The target is biliverdin-producing heme oxygenase from Rhizobiaceae.

Target sequence: MDLPSRRLHLKNATDAAHRSLDSMIGDFDGVESYQRYLQGMARFRLPVDAWLAARPMPQELDDWRPAIYDDALRADLDDLGLRHPDSLSSFAPPEGDGLIGLLYVLEGSTLGARILAKRAEKLGYRDDCGARHLFSQARNLSNWSAFSERMERVCAYDQQAAVSWANATFEYARQAFESSLDAACPNGRSDQL

Starting nanobody, numbered sequentially along its chain: QLQLVESGGGLVQPGGSLRLSCEASGFTVSDDFMYWYRQAPGKQRELVAFIYGNGITFYADSVKGRFTISRDNAKNTVYLQMNSLRPEDTAIYYCAKSDVSTDYLIKYWGKGTPVTVSS

Predicted structure:
């Protein structure tokens, strides 16, 4: 059978934004590229995770809750001796089913976490040093499946809001990776890390 | 025929304010990501802010709390209100849009409006 219709529509409607972000993140060929990735991920996720952690989930998601990685990310930054982001408030909260779009992007990123965790492991990072957030994501695939199932049952689903906020979330992430603290890298690249 | 025309730049003292305008034609500003970028002398362009959809906004950390992006759909115009200006805000400011339907590349740029913050 085909993918669920809402999930498939979100995937198709956000594919360009997703590919743009993947290209910017790259493969972690060295310590410097991993440091850039980790700082960009922290700039992206710390404000979003703090916002998610401070609220109950809406009834439309039943008892499901998003995964939170802010503690793991902070510990990974500490392991690498990297500065924590100074500002945690550029994130604008989603409205209505825009939350579904935000969560689609966050929880969907779990699907790639196994690959990224293996790449980080080849650099010497582990689930208790430098790569906690990736190994935690890689172990949490069932949370994505549970979210995807609930998304298909949301009553009066506002598809355009979900798509708009998914695209905005990918763009927030892209901007966070471009503006990492250790580099002036307008094209998502830094030779000075 | 798509056009983005910036205006409102100028010379201002530190701590001052300017409001930049970007008038768009040939497309509807609420349909795409609209950006303000800036390029300081000797540096590459950097994002300042974007607006999308029903008012979803983002700001670079360096301008957050001082700059506000907004949009007037009736005038098909995007604004950047710049308060508490600093010498490091000196740059040419560009309005831009991406194409949401294709590859999210920023293909359309205005000519830019210069802003100088100097005593």
């Amino acid at each position: 059978m085909d993918l669920p219709s809402r999930r498939l529509h979100l995937k198709n409607a956000t594919d360009a934004a997703h590919r743009s972000l993947d290209s910017m993140i790259g493969d972690f060929d060295g310590v410097e590229s991993y440091q850039r990735y980790l700082q960009g991920m922290a700039r992206f996720r710390l404000p979003v995770d703090a916002w998610l952690a401070a609220r109950p989930m809406p009834q439309e998601l039943d008892d499901w809750r998003p995964a939170i990685y802010d503690d793991a990310l902070r510990a990974d930054l500490d392991d690498l001796g990297l500065r924590h982001p100074d500002s945690l408030s550029s994130f604008a909260p989603p409205e209505g089913d825009g939350l579904i779009g935000l969560l689609y992007v966050l929880e969907g990123s779990t699907l790639g976490a196994r690959i990224l965790a293996k790449r980080a492991e080849k650099l010497g990072y582990r689930d208790d040093c430098g790569a906690r957030h990736l190994f935690s994501q890689a172990r949490n695939l069932s949370n994505w499946s549970a979210f995807s199932e609930r998304m298909e049952r949301v009553c009066a689903y506002d598809q355009q809001a979900a798509v708009s906020w998914a695209n905005a979330t990918f763009e927030y992430a892209r901007q966070a990776f471009e503006s990492s603290l250790d580099a002036a890298c307008p094209n998502g690249r830094s030779d000075q890390l | 025929q798509l056009q983005l025309v910036e205006s409102g730049g100028g010379l201002v003292q530190p701590g001052g304010s300017l409001r930049l305008s970007c008038e768009a034609s040939g497309f509807t500003v609420s349909d795409d990501f609209m950006y303000w970028y800036r390029q300081a002398p000797g540096k590459q362009r950097e994002l300042v802010a974007f607006i999308y959809g029903n008012g979803i906004t983002f700001y670079a950390d360096s301008v957050k709390g001082r700059f506000t992006i907004s949009r007037d759909n009736a005038k098909n115009t995007v604004y950047l209100q710049m308060n508490s200006l600093r010498p490091e805000d000196t740059a040419i400011y560009y309005c831009a849009k991406s194409d949401v339907s294709t590859d999210y590349l920023i293909k359309y740029w205005g000519k830019g409006t210069p802003v100088t913050v100097s005593s």

All structures and binding effects described here are computed predictions, not laboratory measurements.

## Round 1: Neighbours in CDR2

What does G53Q/N54Y do to the starting nanobody?

It is predicted to improve binding greatly and becomes the template, the design on which further substitutions are made. Neither original residue holds a steady contact. Now Q53 hydrogen-bonds to target Q160 and S164, while Y54 lies against target Q160, A161 and S164 and bonds to the A161 backbone. The longer side chains apparently reach unused helix surface, though their separate shares are unknown.

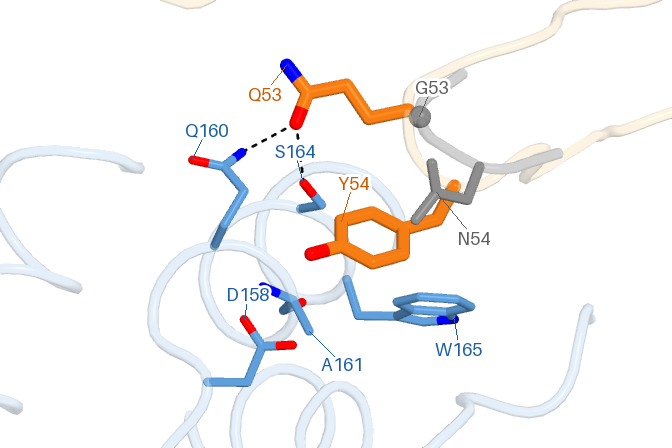
G53Q/N54Y beside target Q160, A161 and S164, with old side chains gray, new ones orange and target residues blue. Throughout, dashed lines are the polar contacts of just the one model drawn; the text counts only contacts that most of the models share.

## Round 2: Positions 32 and 54

How does D32Y/Y54K compare with the template?

It ranks lower and is dropped. Binder position 32 makes no lasting contact with either side chain. K54 loses the tyrosine's hold on target Q160, A161 and S164, suggesting that a flexible, charged chain covers this patch less well than a ring.

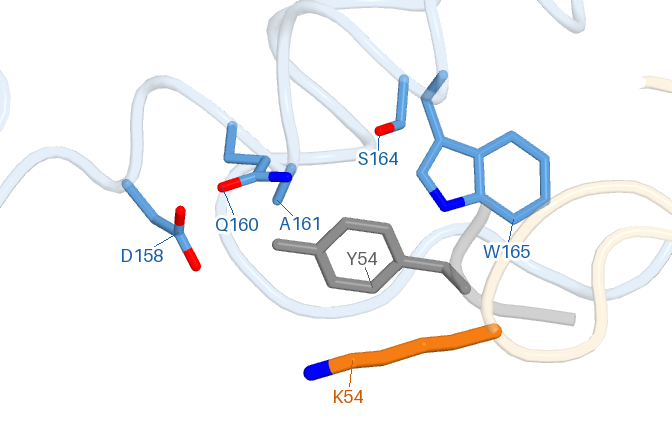
Y54K near target Q160, A161 and S164.

## Round 3: Two tyrosines

What follows from F33Y/T57Y?

The variant is a far poorer predicted binder, and the template stays. In the template, F33 of CDR1 rests on target N167, A168 and E171, while T57 only grazes target A92. The variant cannot be placed reliably, so contacts cannot explain the result.

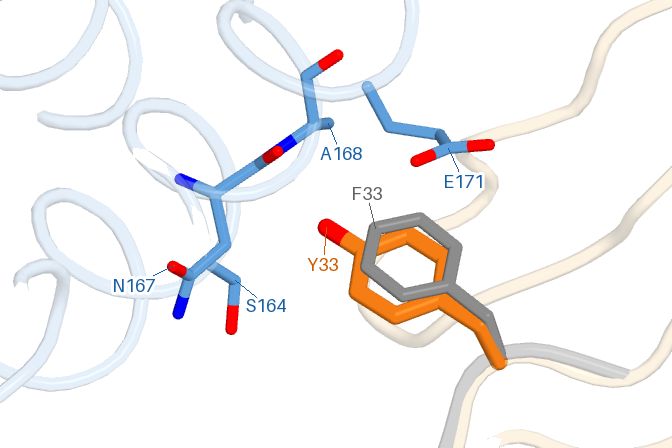
F33Y laid onto the template's pose, near target N167, A168 and E171.

## Round 4: Two asparagines

How does CDR2 respond to F50N/T57N?

The pair is predicted to impair binding severely and is discarded. F50 packs against target E171, whereas N50 hydrogen-bonds to it, and position 57 remains marginal. Binder Y52 also loses target N167, although framework Y37 gains bonds to target R174 and E178. The new polar contacts seem not to repay the lost aromatic packing.

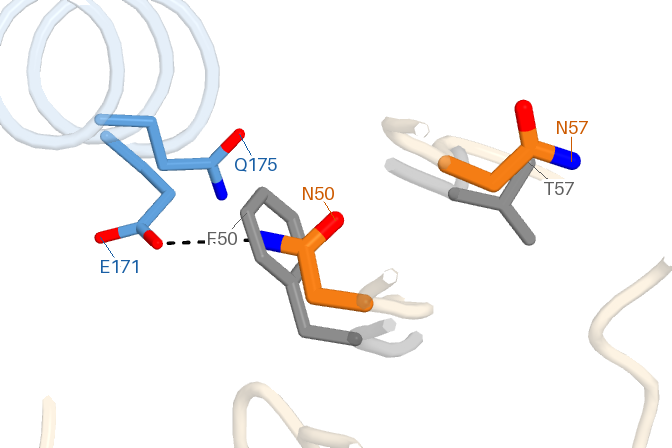
F50N/T57N with target E171 and Q175.

## Round 5: Positions 54 and 104

Where does Y54E/Y104P rank?

It ranks lower, leaving the template in place. E54 still touches target A161 and S164 but loses Q160 and the backbone bond. In CDR3, Y104 covers target A16, A17, S20 and R174 and bonds to E171, while P104 keeps only S20. Both sites give up contacts, so this round cannot assign the cost to either.

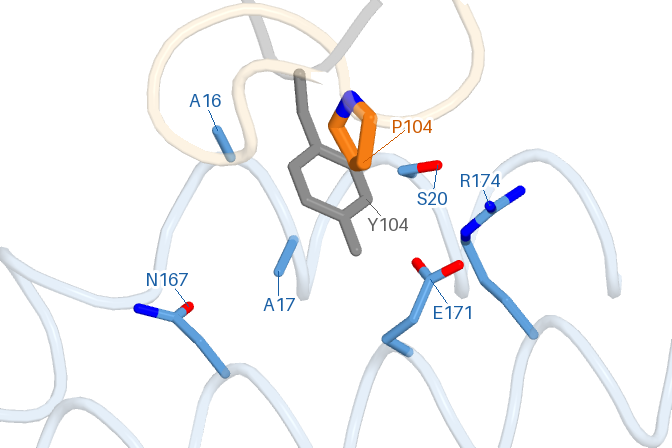
Y104P among target A16, A17, S20, E171 and R174.

## Round 6: Positions 52 and 53

What is the effect of Y52H/Q53T?

It underperforms badly in silico and is not kept. The template's Y52 packs against target S164 and N167 and bonds to the latter, while Q53 bonds to target Q160 and S164. Shorter side chains may fail to reach this helix, but the variant has no dependable pose to confirm that.

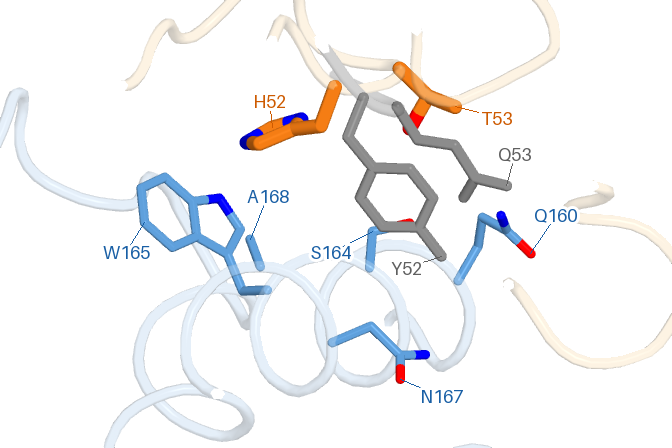
Y52H/Q53T near target Q160, S164 and N167.

## Round 7: Positions 33 and 104

How does F33Y/Y104E fare?

It ranks far lower and is set aside. Y33 bonds to the backbone of target N167 and still meets E171, but loses the phenylalanine's packing on N167 and A168. E104 merely brushes target S20, giving up the tyrosine's broad contact. Both variants carrying F33Y do badly, which casts suspicion on the added hydroxyl, though neither isolates it.

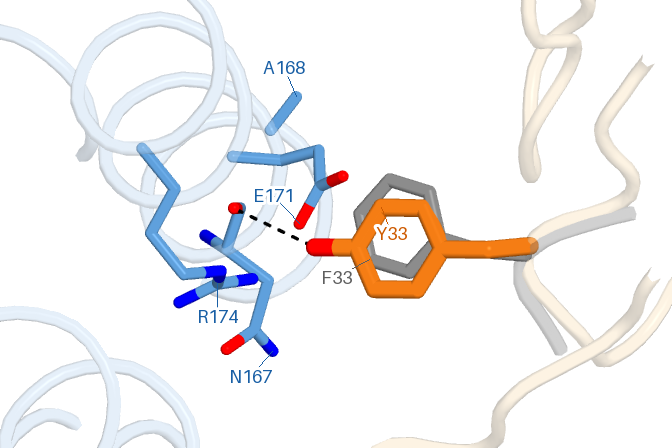
F33Y beside target N167, A168 and E171.

## Round 8: Two arginines

What happens with F33R/F58R?

Predicted binding is greatly impaired, and the template stands. The substitutions remove the ring lying on target N167, A168 and E171 and the one on target S90, Y172 and Q175. Arginine may be a poor stand-in for these flat, nonpolar surfaces, even near a glutamate, but no trustworthy pose emerges to show why.

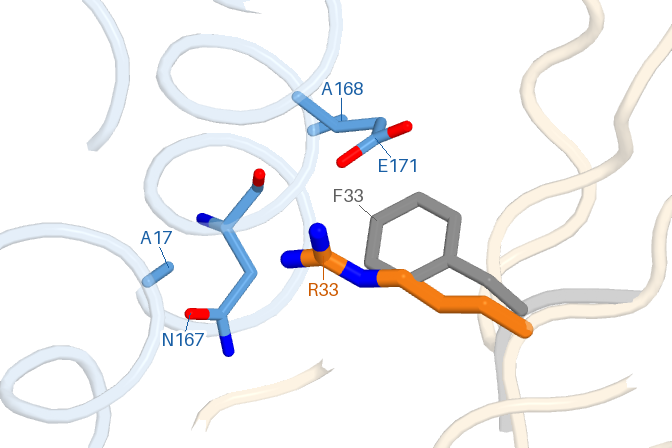
F33R laid onto the template's pose, near target N167, A168 and E171.

## Round 9: Positions 53 and 59

Does Q53G/Y59V help or hurt?

It gives a much poorer predicted binder and is dropped. Binder position 59 bonds to target S90 through its backbone, which valine does too. G53, however, loses the bonds to target Q160 and S164, and binder Y104 lets go of target S20 and E171. Despite some new contacts elsewhere, the missing glutamine is a plausible cause.

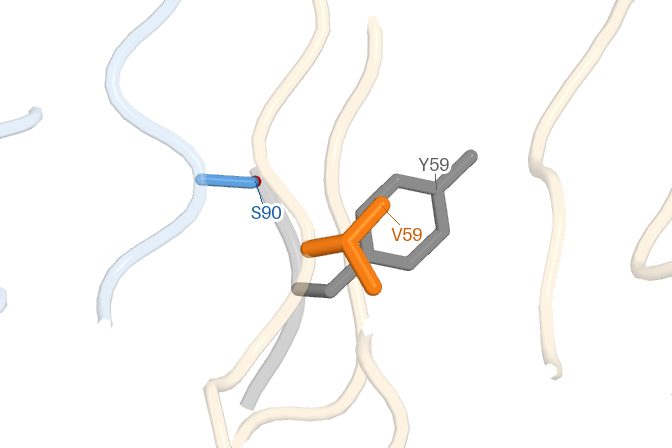
Y59V beside target S90.

## Round 10: Prolines in CDR3

What does V100P/Y104P bring?

It outperforms the template in silico and replaces it. V100 only skims target A16 and N167, whereas P100 packs against N167. P104 gives up target R174 and the E171 bond but keeps A16, A17 and S20, and binder L105 also settles on S20. The prolines may stiffen the loop in a suitable shape. Since Y104P also appears in the lower-ranked round 5, the accompanying substitution evidently matters.

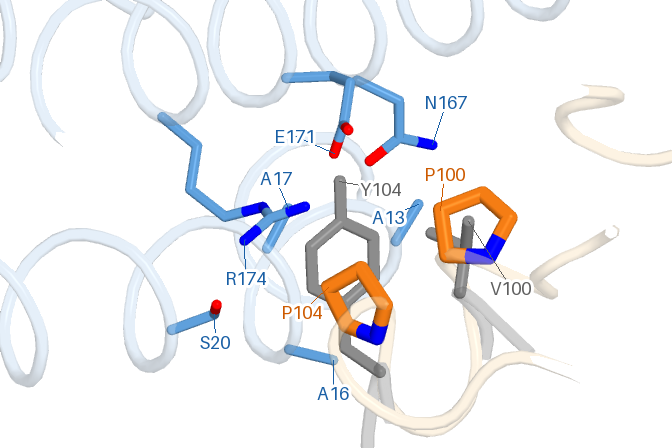
V100P/Y104P with target A16, A17, S20 and N167.

## Round 11: Two leucines

How does F50L/Q53L compare?

It ranks far below the new template and is discarded. L50 hardly reaches target E171, where the phenylalanine packs. L53 touches target S164 but cannot make glutamine's side-chain bonds to Q160 and S164. Hydrophobicity alone seems to replace neither a ring's shape nor an amide's bonding.

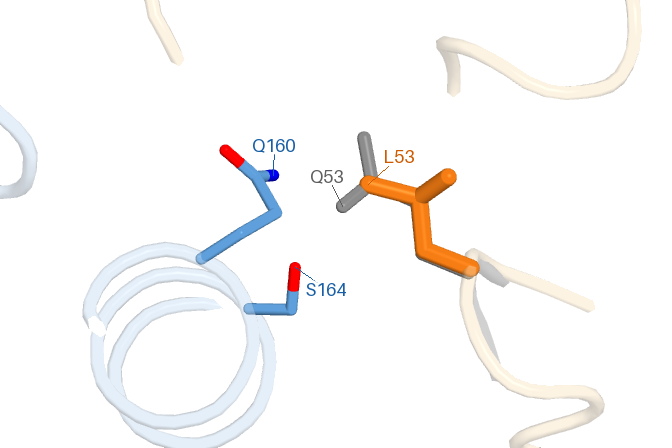
Q53L beside target Q160 and S164.

## Round 12: Aspartate and glycine

What comes of Y54D/P104G?

The pair is predicted to impair binding sharply, so the template is unchanged. D54 trades the tyrosine's broad contact for a bond to target S164. G104 leaves target A16, A17 and S20, and binder P100 loses target N167. Less packing and a looser CDR3 could both contribute.

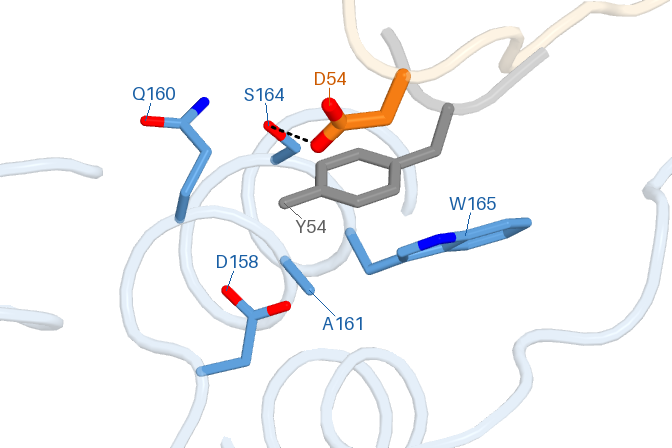
Y54D near target Q160, A161 and S164.

## Round 13: Positions 54 and 58

Where does Y54P/F58I stand?

It underperforms heavily in silico and is not retained. P54 has no stable contact, and I58 keeps target Y172 but loses S90. Binder Y52 also loses target N167, and Q53 its bonds to target Q160 and S164, so proline here may distort the surrounding CDR2 turn.

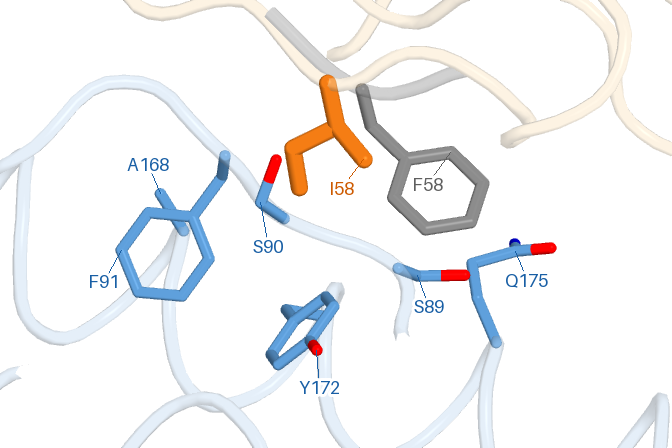
F58I among target S90, Y172 and Q175.

## Round 14: Positions 52 and 105

How does Y52F/L105Q turn out?

It is a far poorer predicted binder, and the template remains. The ring at binder position 52 moves from target S164 and N167 to A168. Q105 bonds to target S20 in place of leucine's packing on S20 and R174. The whole pose shifts and binder Q53 loses its bond to target Q160, suggesting that the hydroxyl, the leucine or both help seat the nanobody.

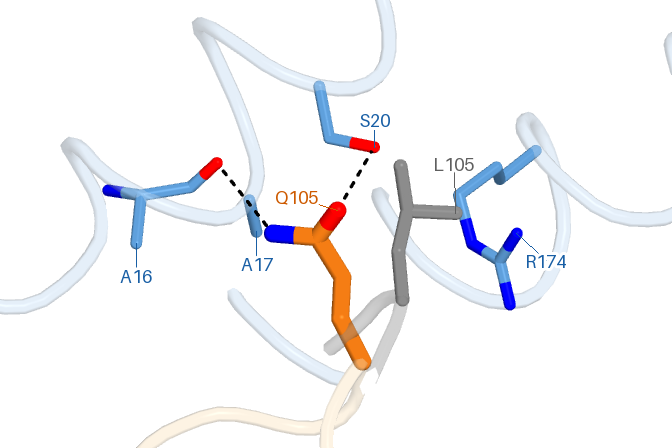
L105Q near target S20 and R174.

## Round 15: Positions 56 and 103

What does I56M/D103S do?

It is predicted to improve binding and becomes the template. M56 keeps isoleucine's contacts with target W165 and A168 and adds A92 and S164, while binder Y52 and Q53 gain packing nearby. S103, like the aspartate, only grazes target A16. Methionine's longer, flexible chain is a plausible explanation, though it is not tested alone.

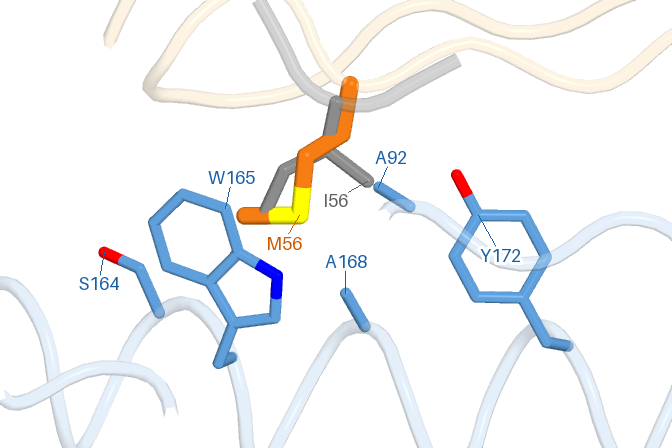
I56M among target A92, S164, W165 and A168.

## What the predictions favor

The best design overall carries G53Q/N54Y/I56M/V100P/D103S/Y104P and ranks far higher than the start.

Final sequence: QLQLVESGGGLVQPGGSLRLSCEASGFTVSDDFMYWYRQAPGKQRELVAFIYQYGMTFYADSVKGRFTISRDNAKNTVYLQMNSLRPEDTAIYYCAKSDPSTSPLIKYWGKGTPVTVSS

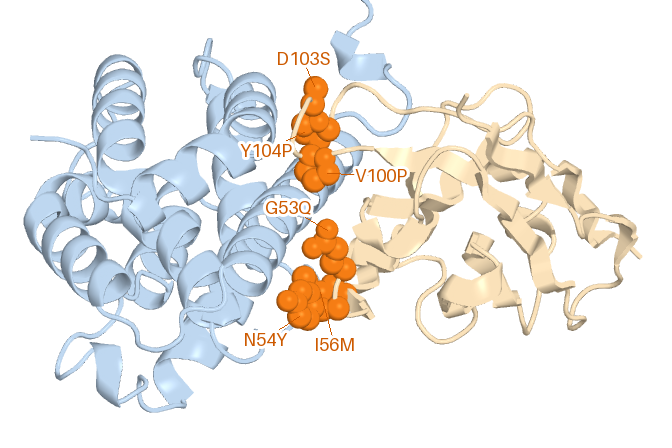
The final complex, with the target pale blue, the binder pale orange and side chains that differ from the start as orange spheres.

The predictions favor a binder that covers the target's helical surface from Q160 to Q175 with rings and a few well-placed hydrogen bonds. Binder F33, Y35 and F50 surround target E171, with Y35 bonding to it. CDR2 carries much of the rest: tyrosines at 52 and 54, a long amide at 53 to bond with target S164, a flexible hydrophobic chain at 56, and phenylalanine at 58 against target Y172 and Q175. In CDR3, they favor compact nonpolar contacts, with P100 on target N167, P104 on target A16, A17, S20 and R174, and L105 on target S20.

They disfavor designs with charge or proline at binder position 54, glycine, threonine or leucine at 53, or replacements for the rings at 33, 50, 52 and 58, even some differing by only a hydroxyl. Designs with glutamate or glycine at 104, or glutamine at 105, also rank poorly. Because every substitution comes paired with another, each of these single-position preferences is an inference.